# Nanobody designs against the putative chemotaxis protein CheX

Target, putative chemotaxis protein CheX from Eubacteriales: MGKITKAIWQIIIRGGITMKAEYVNPFLQAFDNVAQQVINIKPEKGRLYVKEGSTKSGDVAITIGVTGDLSGSVVLNMSEDAAKFIASKMMFGMEVKELDDMAKSAISELGNMVAGNSASFFMNIGKNINITPPSLYTGKNMTIYAYKGKALCVPMNIGNETIEIDISVS

Starting nanobody, numbered sequentially along the chain: QVQLVESGGGLVQAGGSLRLSCAASGISFSGFLYAWYRQDPGKQRALVARIFKSGLTSYDDSVKGRFTISRDNAKNTVHLQMNSLKPEDTAVYYCNALLYATLRNYWGQGTQVTVSS

A model of the two together, with the target as the first chain:
């Protein structure tokens, strides 16, 4: 975590983000923990980058609002194929042919678990935050206006699929 | 803290039914994922059925169509309805709760299910 925190800090400085690096790690750790518990895969972090204004979304997005001692949002972006893969893993490897209501419910549960685990990590560093129930969006060529200014974007590789975590909190 | 108490185990003939119950106390019931595990003599605990906060369920292939997991958030209980029982279902069955906030697992003490030929 120290090495990751330093790298996050450098990207924040070069990208002109006004977010503290210590406010990023709780979301990354939560995702890492959740993926290992319910997907049984340790995610591999990709190269961080910065987005401005809005995020060009994949086929599936989960938005999580943050209020309290911090405010902002977190967005989990993924392709339809990534969403089906994750839903399958959460349901003991059951084949998921379509992003139907059952698969969408599984993806929403992923969002709920990440949100809950993140709030616990923030409490441990003395920050009391409230997390909104995640909202699930599906579609082609979506643009999501979930945050003001810039967001730190973290690709997370899970098997052959990728979920991107976009973090904009302050 | 969090306590899980199983009940409903016992001896039953093959083809019969049992309903296991798990009462949860100590923390709000709605913050958990619940599961039933079973343990054969000399083996590790194996996941049988899982129910998420939303009510989404999943089952091991060996019990699909015979077992049904359910939860009652108002009563803080989790149930496993076991139908068409087979001798190979004989095991100690454990209630498990996974807290969303910490991802910490909590376990009951287990209840014996014995299915005779």
């Amino acid at each position: 975590m120290g090495k990751i925190t330093k790298a996050i800090w450098q990207i924040i400085i070069r990208g002109g983000i006004t977010m503290k690096a210590e406010y990023v790690n709780p979301f990354l750790q939560a995702f890492d923990n959740v993926a290992q518990q319910v997907i049984n895969i340790k995610p591999e972090k990709g190269r961080l980058y910065v987005k401005e204004g809005s995020t060009k979304s994949g086929d599936v997005a989960i938005t999580i609002g943050v209020t309290g001692d911090l405010s902002g949002s977190v967005v989990l972006n993924m392709s339809e194929d990534a969403a089906k893969f994750i839903a399958s893993k959460m349901m003991f490897g059951m084949e998921v042919k379509e992003l139907d209501d059952m698969a969408k419910s599984a993806i929403s549960e992923l969002g709920n678990m990440v949100a809950g685990n993140s709030a616990s990590f923030f409490m441990n560093i003395g920050k009391n935050i409230n997390i909104t129930p995640p909202s699930l969006y599906t579609g082609k060529n979506m643009t999501i206006y979930a945050y003001k200014g810039k967001a730190l974007c973290v690709p997370m590789n899970i098997g052959n699929e990728t979920i991107e975590i976009d973090i904009s909190v302050s | 803290q969090v306590q899980l108490v199983e009940s409903g185990g016992g001896l039953v003939q093959a083809g019969g039914s049992l309903r296991l119950s798990c009462a949860a106390s100590g923390i709000s019931f709605s913050g958990f994922l619940y599961a039933w595990y079973r343990q054969d003599p000399g083996k590790q605990r194996a996941l049988v059925a899982r129910i998420f906060k939303s009510g989404l369920t999943s089952y091991d292939d060996s019990v699909k169509g015979r077992f049904t997991i359910s939860r009652d958030n108002a009563k803080n209980t989790v149930h496993l309805q076991m139908n068409s029982l087979k001798p190979e279902d004989t095991a100690v069955y454990y209630c498990n709760a996974l807290l969303y906030a910490t991802l910490r697992n909590y376990w009951g003490q287990g209840t014996q299910v014995t299915v005779s030929s």

All structures and outcomes here are computed predictions, and none has been checked by experiment.

## Design 1: Y100F

With Y100F in the binder's CDR3, computed binding goes down sharply from the starting sequence, which remains the template. Tyr100 donates a hydrogen bond to the target's Glu109 and rests against its Asn112 and Met113. Phenylalanine keeps the ring without the hydroxyl, and the complex can no longer be modelled reliably. The bond to Glu109 may therefore help anchor the loop.

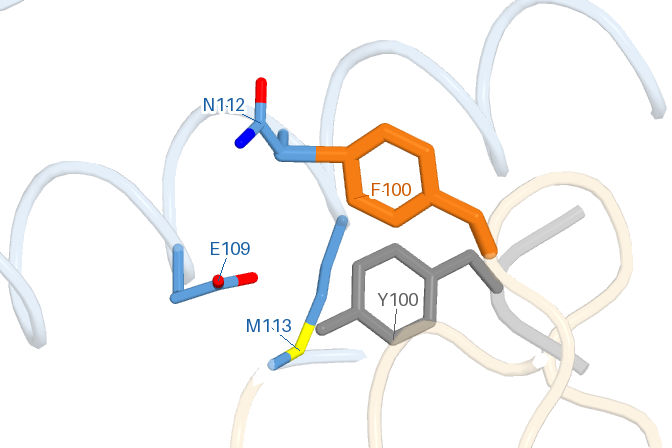
Y100F beside the target's Glu109, Asn112 and Met113, with the old side chain in gray, the new one in orange and target residues in blue. Throughout, dashed lines are the polar contacts of just the one model drawn; a bond that most other predictions lack is treated as absent in the text.

## Design 2: L98S

Computed binding goes down with L98S in CDR3, so the template keeps leucine. Leu98 only grazes the target's Gln37 and Met113, whereas serine forms a hydrogen bond to Gln37. The new bond evidently does not make up for the leucine, whose nonpolar bulk may support the loop.

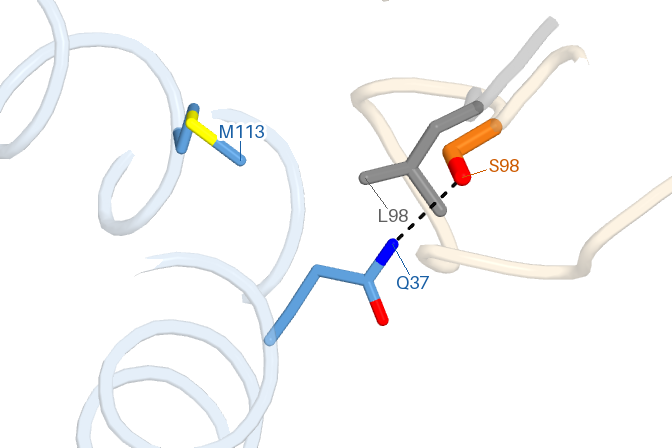
L98S with the target's Gln37 and Met113.

## Design 3: F52I

The CDR2 replacement F52I sends computed binding far down and is dropped. Phe52 lies against the target's Met90 and Glu109, and with isoleucine no dependable binding geometry emerges. Both side chains are hydrophobic, which suggests that the site needs the reach or flat face of the ring.

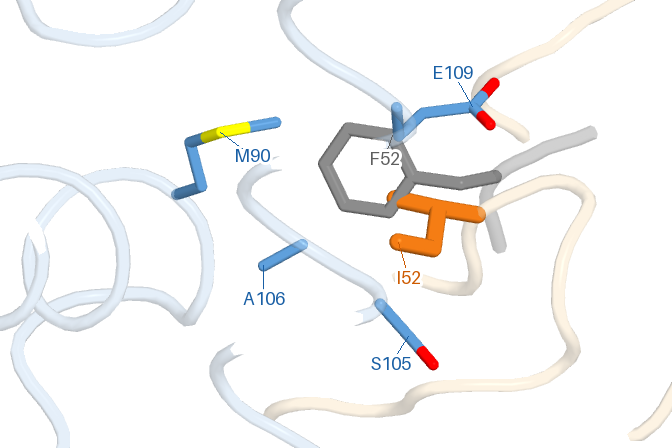
F52I among the target's Met90, Ser105, Ala106 and Glu109.

## Design 4: T102S

T102S in CDR3 leaves computed binding about level, and the template stands. Threonine brushes the target's Asn117 and Ser120, while serine brushes only Asn117. The binder's Ser54 also loses its backbone hydrogen bond to the target's Glu109. Neither that bond nor the threonine methyl appears to matter much.

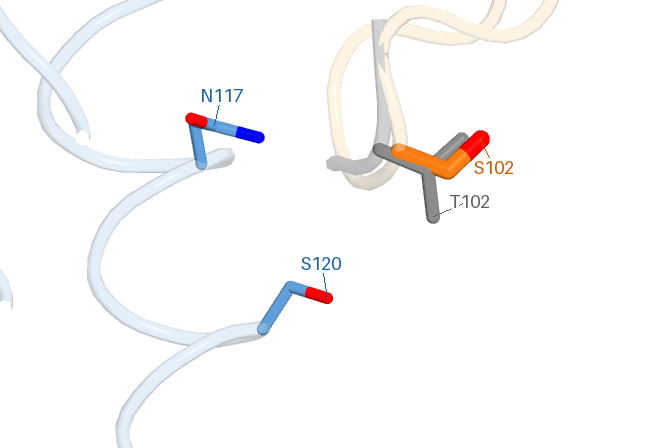
T102S near the target's Asn117 and Ser120.

## Design 5: A101N

Computed binding holds steady with A101N in CDR3, which is not adopted. The backbone of Ala101 hydrogen-bonds to the target's Asn117 and Ser120. Asparagine keeps the Asn117 bond, loses the one to Ser120 and settles against Gly116, while the binder's Leu33 gains contact with the target's Met113. These gains and losses may simply cancel.

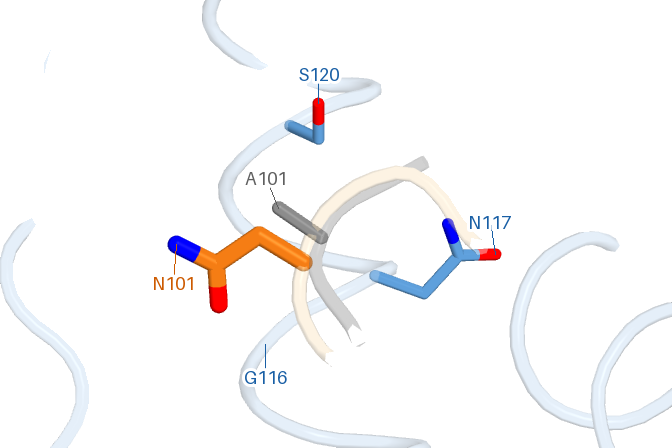
A101N with the target's Gly116, Asn117 and Ser120.

## Design 6: Y59M

Y59M in CDR2 makes little difference to computed binding, so tyrosine stays. Either side chain makes only glancing contact with the target's Phe92, as expected of a position at the rim. The binder's Ser54 stops packing against the target's Glu109, at no apparent cost.

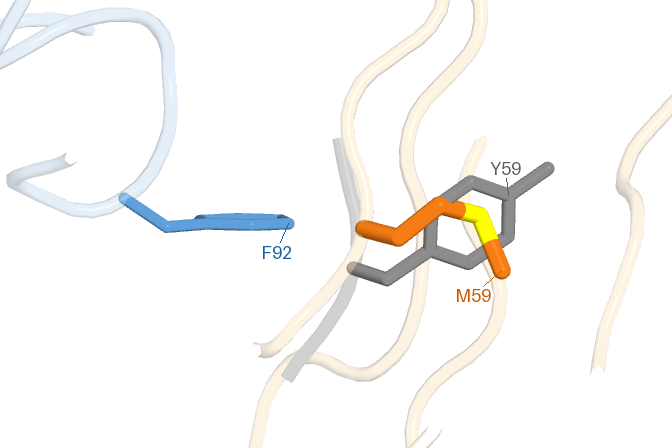
Y59M next to the target's Phe92.

## Design 7: Y100D

With Y100D, computed binding goes down steeply, and the template is unchanged. No trustworthy model of the complex results. Aspartate lacks the ring that covers the target's Asn112 and Met113, and it would put a negative charge near Glu109, where tyrosine offers a hydrogen bond donor. Either change could contribute.

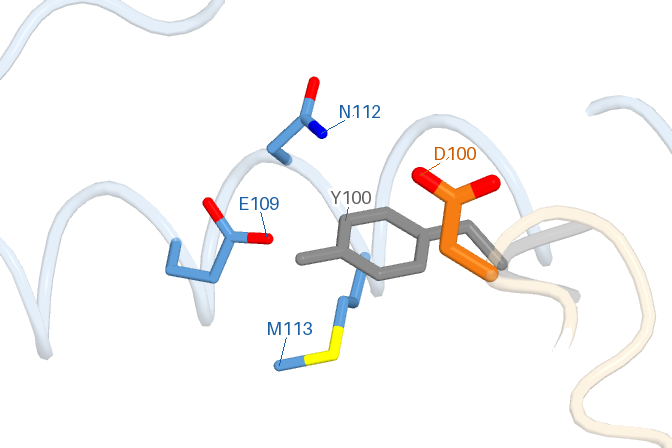
Y100D with the target's Glu109, Asn112 and Met113.

## Design 8: L103M

L103M in CDR3 takes computed binding up by a wide margin, and this design becomes the template. Methionine meets the same target residues as leucine: Asn33, Val34, Gln37 and Asn117. Elsewhere, the binder's Asn105 gains a hydrogen bond to the target's Gln37, and its Ser54 no longer packs against Glu109. The longer, unbranched side chain may fit this patch more comfortably and let the loop settle, although the contacts alone do not explain so large a gain.

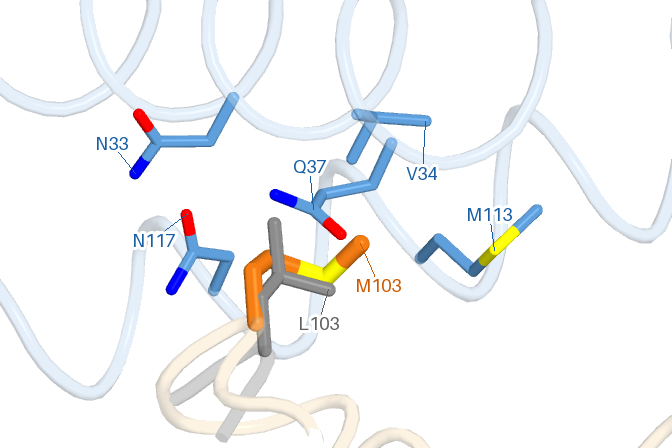
L103M among the target's Asn33, Val34, Gln37, Met113 and Asn117.

## Design 9: Y100F

On the template carrying Met103, Y100F makes computed binding go down, and tyrosine is retained. This time the complex can be modelled. Phenylalanine stays against the target's Met113 and makes a backbone hydrogen bond to Asn117, but the Glu109 bond and the Asn112 contact are gone. The result again points to the hydroxyl.

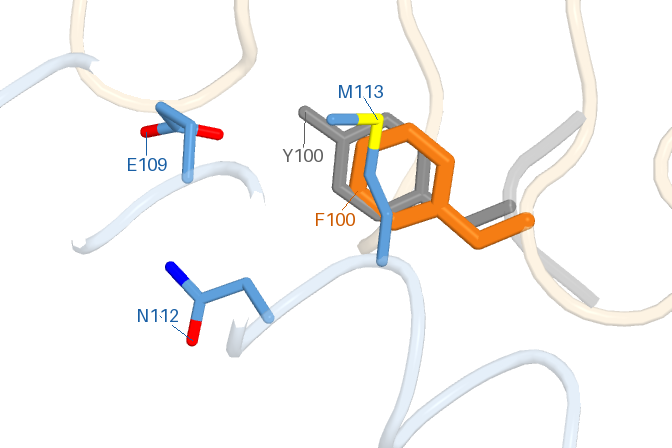
Y100F with the target's Glu109, Asn112 and Met113.

## Design 10: L56Y

Computed binding goes down with L56Y in CDR2, and the replacement is discarded. Leu56 sits against the target's Ser105 and Ala106. Tyrosine keeps these contacts and reaches Met91 and Met102 as well, so wider contact is no guarantee of improvement. Its hydroxyl gains no hydrogen bond to the target and may be poorly suited to these methionine-rich surroundings.

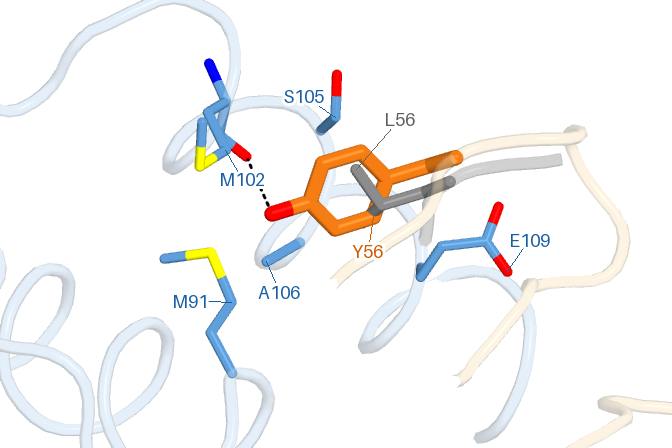
L56Y with the target's Met91, Met102, Ser105, Ala106 and Glu109.

## Design 11: K53S

K53S in CDR2 makes computed binding go up, and it joins L103M in the template. In the previous template, Lys53 hardly contacts the target's Glu109, despite their opposite charges. Serine hydrogen-bonds to that glutamate, and the backbone of the binder's Tyr100 gains hydrogen bonding to the target's Asn117. A short, well-placed donor seems more useful here than a long, flexible cation.

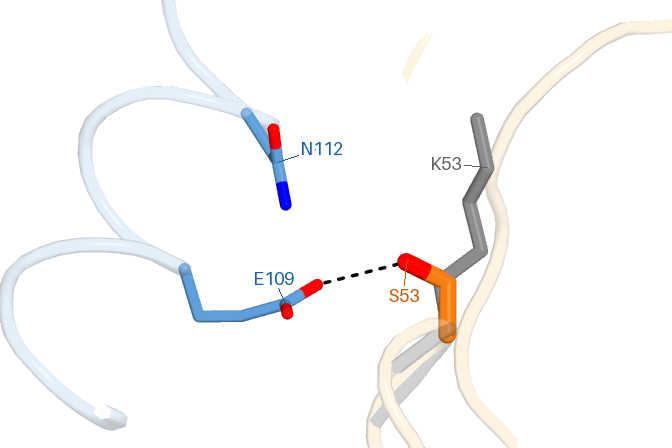
K53S near the target's Glu109 and Asn112.

## Design 12: F52D

Under F52D, computed binding goes down heavily, so phenylalanine stays. In the current template, Phe52 packs against the target's Val38, Met90 and Glu109. With aspartate, the binder finds no convincing placement. Losing the ring probably leaves this patch unfilled, as with isoleucine, and the added charge may also repel Glu109.

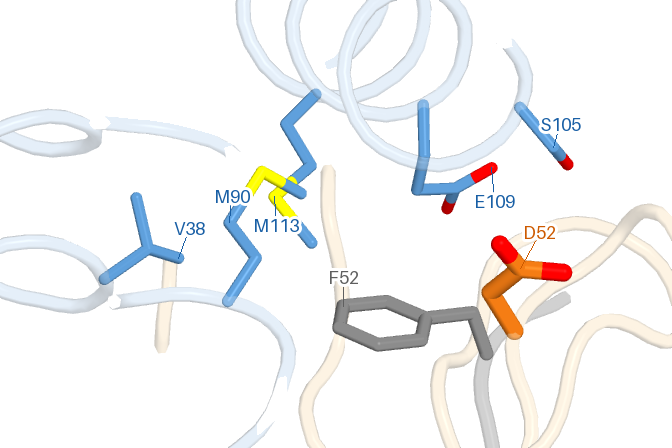
F52D among the target's Val38, Met90, Ser105, Glu109 and Met113.

## Design 13: Y100F

With Ser53 and Met103 both present, Y100F sends computed binding down and is set aside. Phenylalanine keeps contact with the target's Asn112 and Met113 and some backbone bonding to Asn117, but loses both the hydrogen bond and the packing with Glu109. The binder's Leu98 gains contact with the target's Gln37, while its Phe52 loses Val38. The donor at position 53 apparently cannot stand in for the tyrosine hydroxyl.

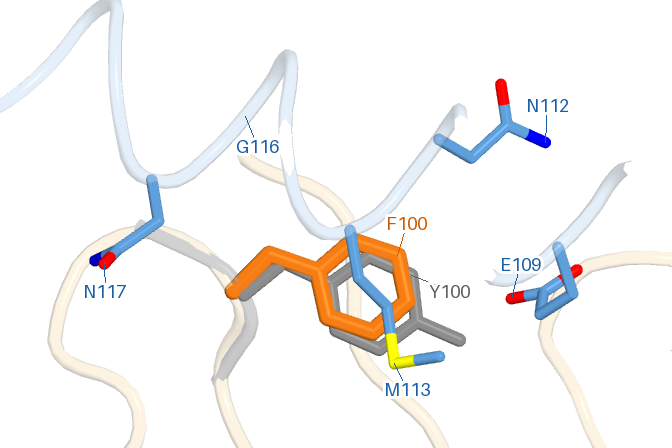
Y100F with the target's Glu109, Asn112, Met113, Gly116 and Asn117.

## Design 14: L56F

Computed binding is essentially unchanged by L56F, and the template keeps leucine. Like tyrosine, phenylalanine adds the target's Met91 and Met102 to the existing Ser105 and Ala106 contacts. A ring thus seems tolerated without being useful. This hints that the hydroxyl is the liability in L56Y, though the two designs use different templates.

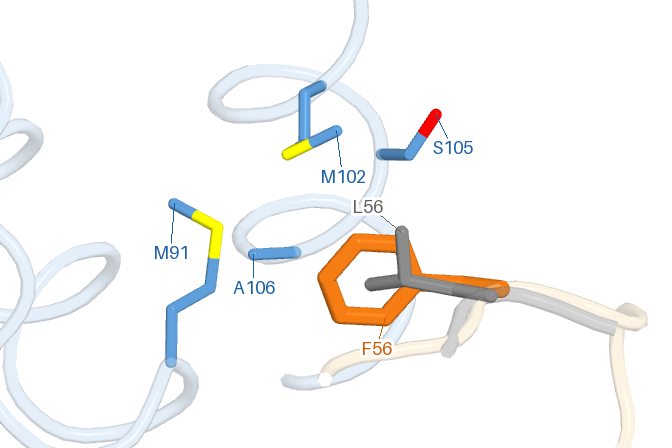
L56F with the target's Met91, Met102, Ser105 and Ala106.

## Design 15: Y100P

Y100P brings computed binding a long way down and is not kept. Proline retains only the contact with the target's Met113, giving up those with Glu109, Asn112 and Asn117. The binder's Leu33 picks up Met113, and its Phe52 loses the target's Val38. Proline has no aromatic ring, hydroxyl or backbone NH, and its rigidity may also distort CDR3.

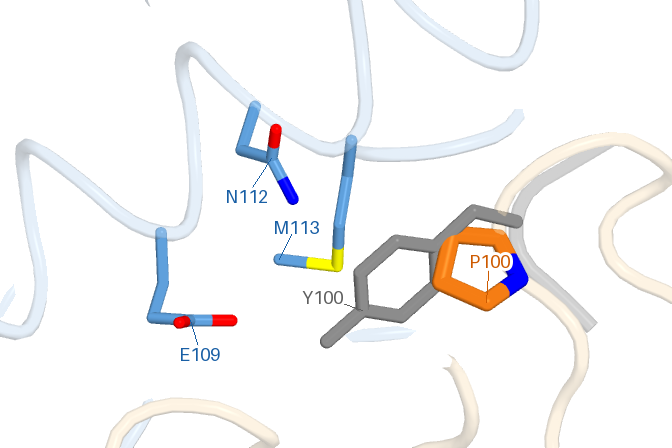
Y100P with the target's Glu109, Asn112 and Met113.

## The resulting nanobody

The best design carries K53S and L103M. Its computed binding is far above that of the starting nanobody, and its interface is predicted with moderate confidence.

Final sequence: QVQLVESGGGLVQAGGSLRLSCAASGISFSGFLYAWYRQDPGKQRALVARIFSSGLTSYDDSVKGRFTISRDNAKNTVHLQMNSLKPEDTAVYYCNALLYATMRNYWGQGTQVTVSS

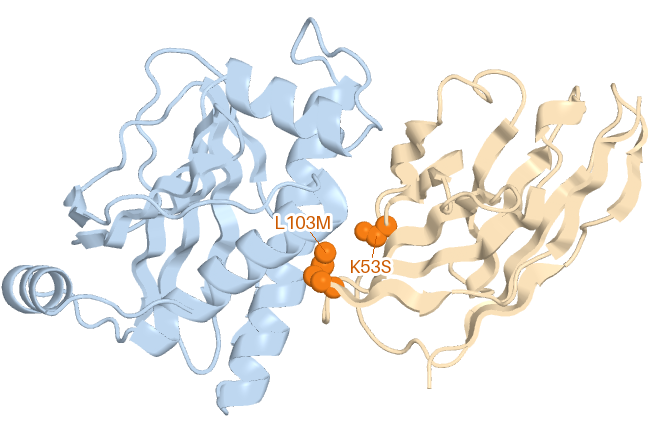
The whole final complex, with the target in pale blue, the binder in pale orange and the side chains that differ from the start as orange spheres.

## What this target wants from a binder

The predictions favor hydroxyl donors around the target's Glu109, supplied by the binder's Ser53, Ser54 and Tyr100. Tyrosine beats every alternative tried at position 100, plausibly because it combines that bond with a ring over the target's Asn112 and Met113. They also favor phenylalanine at binder position 52, against the target's Val38, Met90 and Glu109, and methionine over leucine at 103, against its Asn33, Val34, Gln37 and Asn117.

The modelled interface also includes backbone bonds from the binder's Tyr100 and Ala101 to the target's Asn117, and a bond from the binder's Asn105 to the target's Gln37. The binder's Leu47, Arg50 and Ser58 engage the target's stretch from Met90 to Phe92. Positions 47, 50, 54, 58 and 105 are never varied, so their preferences remain open.

Binder positions 59, 101 and 102 tolerate the replacements tried, and 56 accepts leucine or phenylalanine. The predictions argue against aspartate at 52 or 100, isoleucine at 52, phenylalanine or proline at 100, tyrosine at 56 and serine at 98.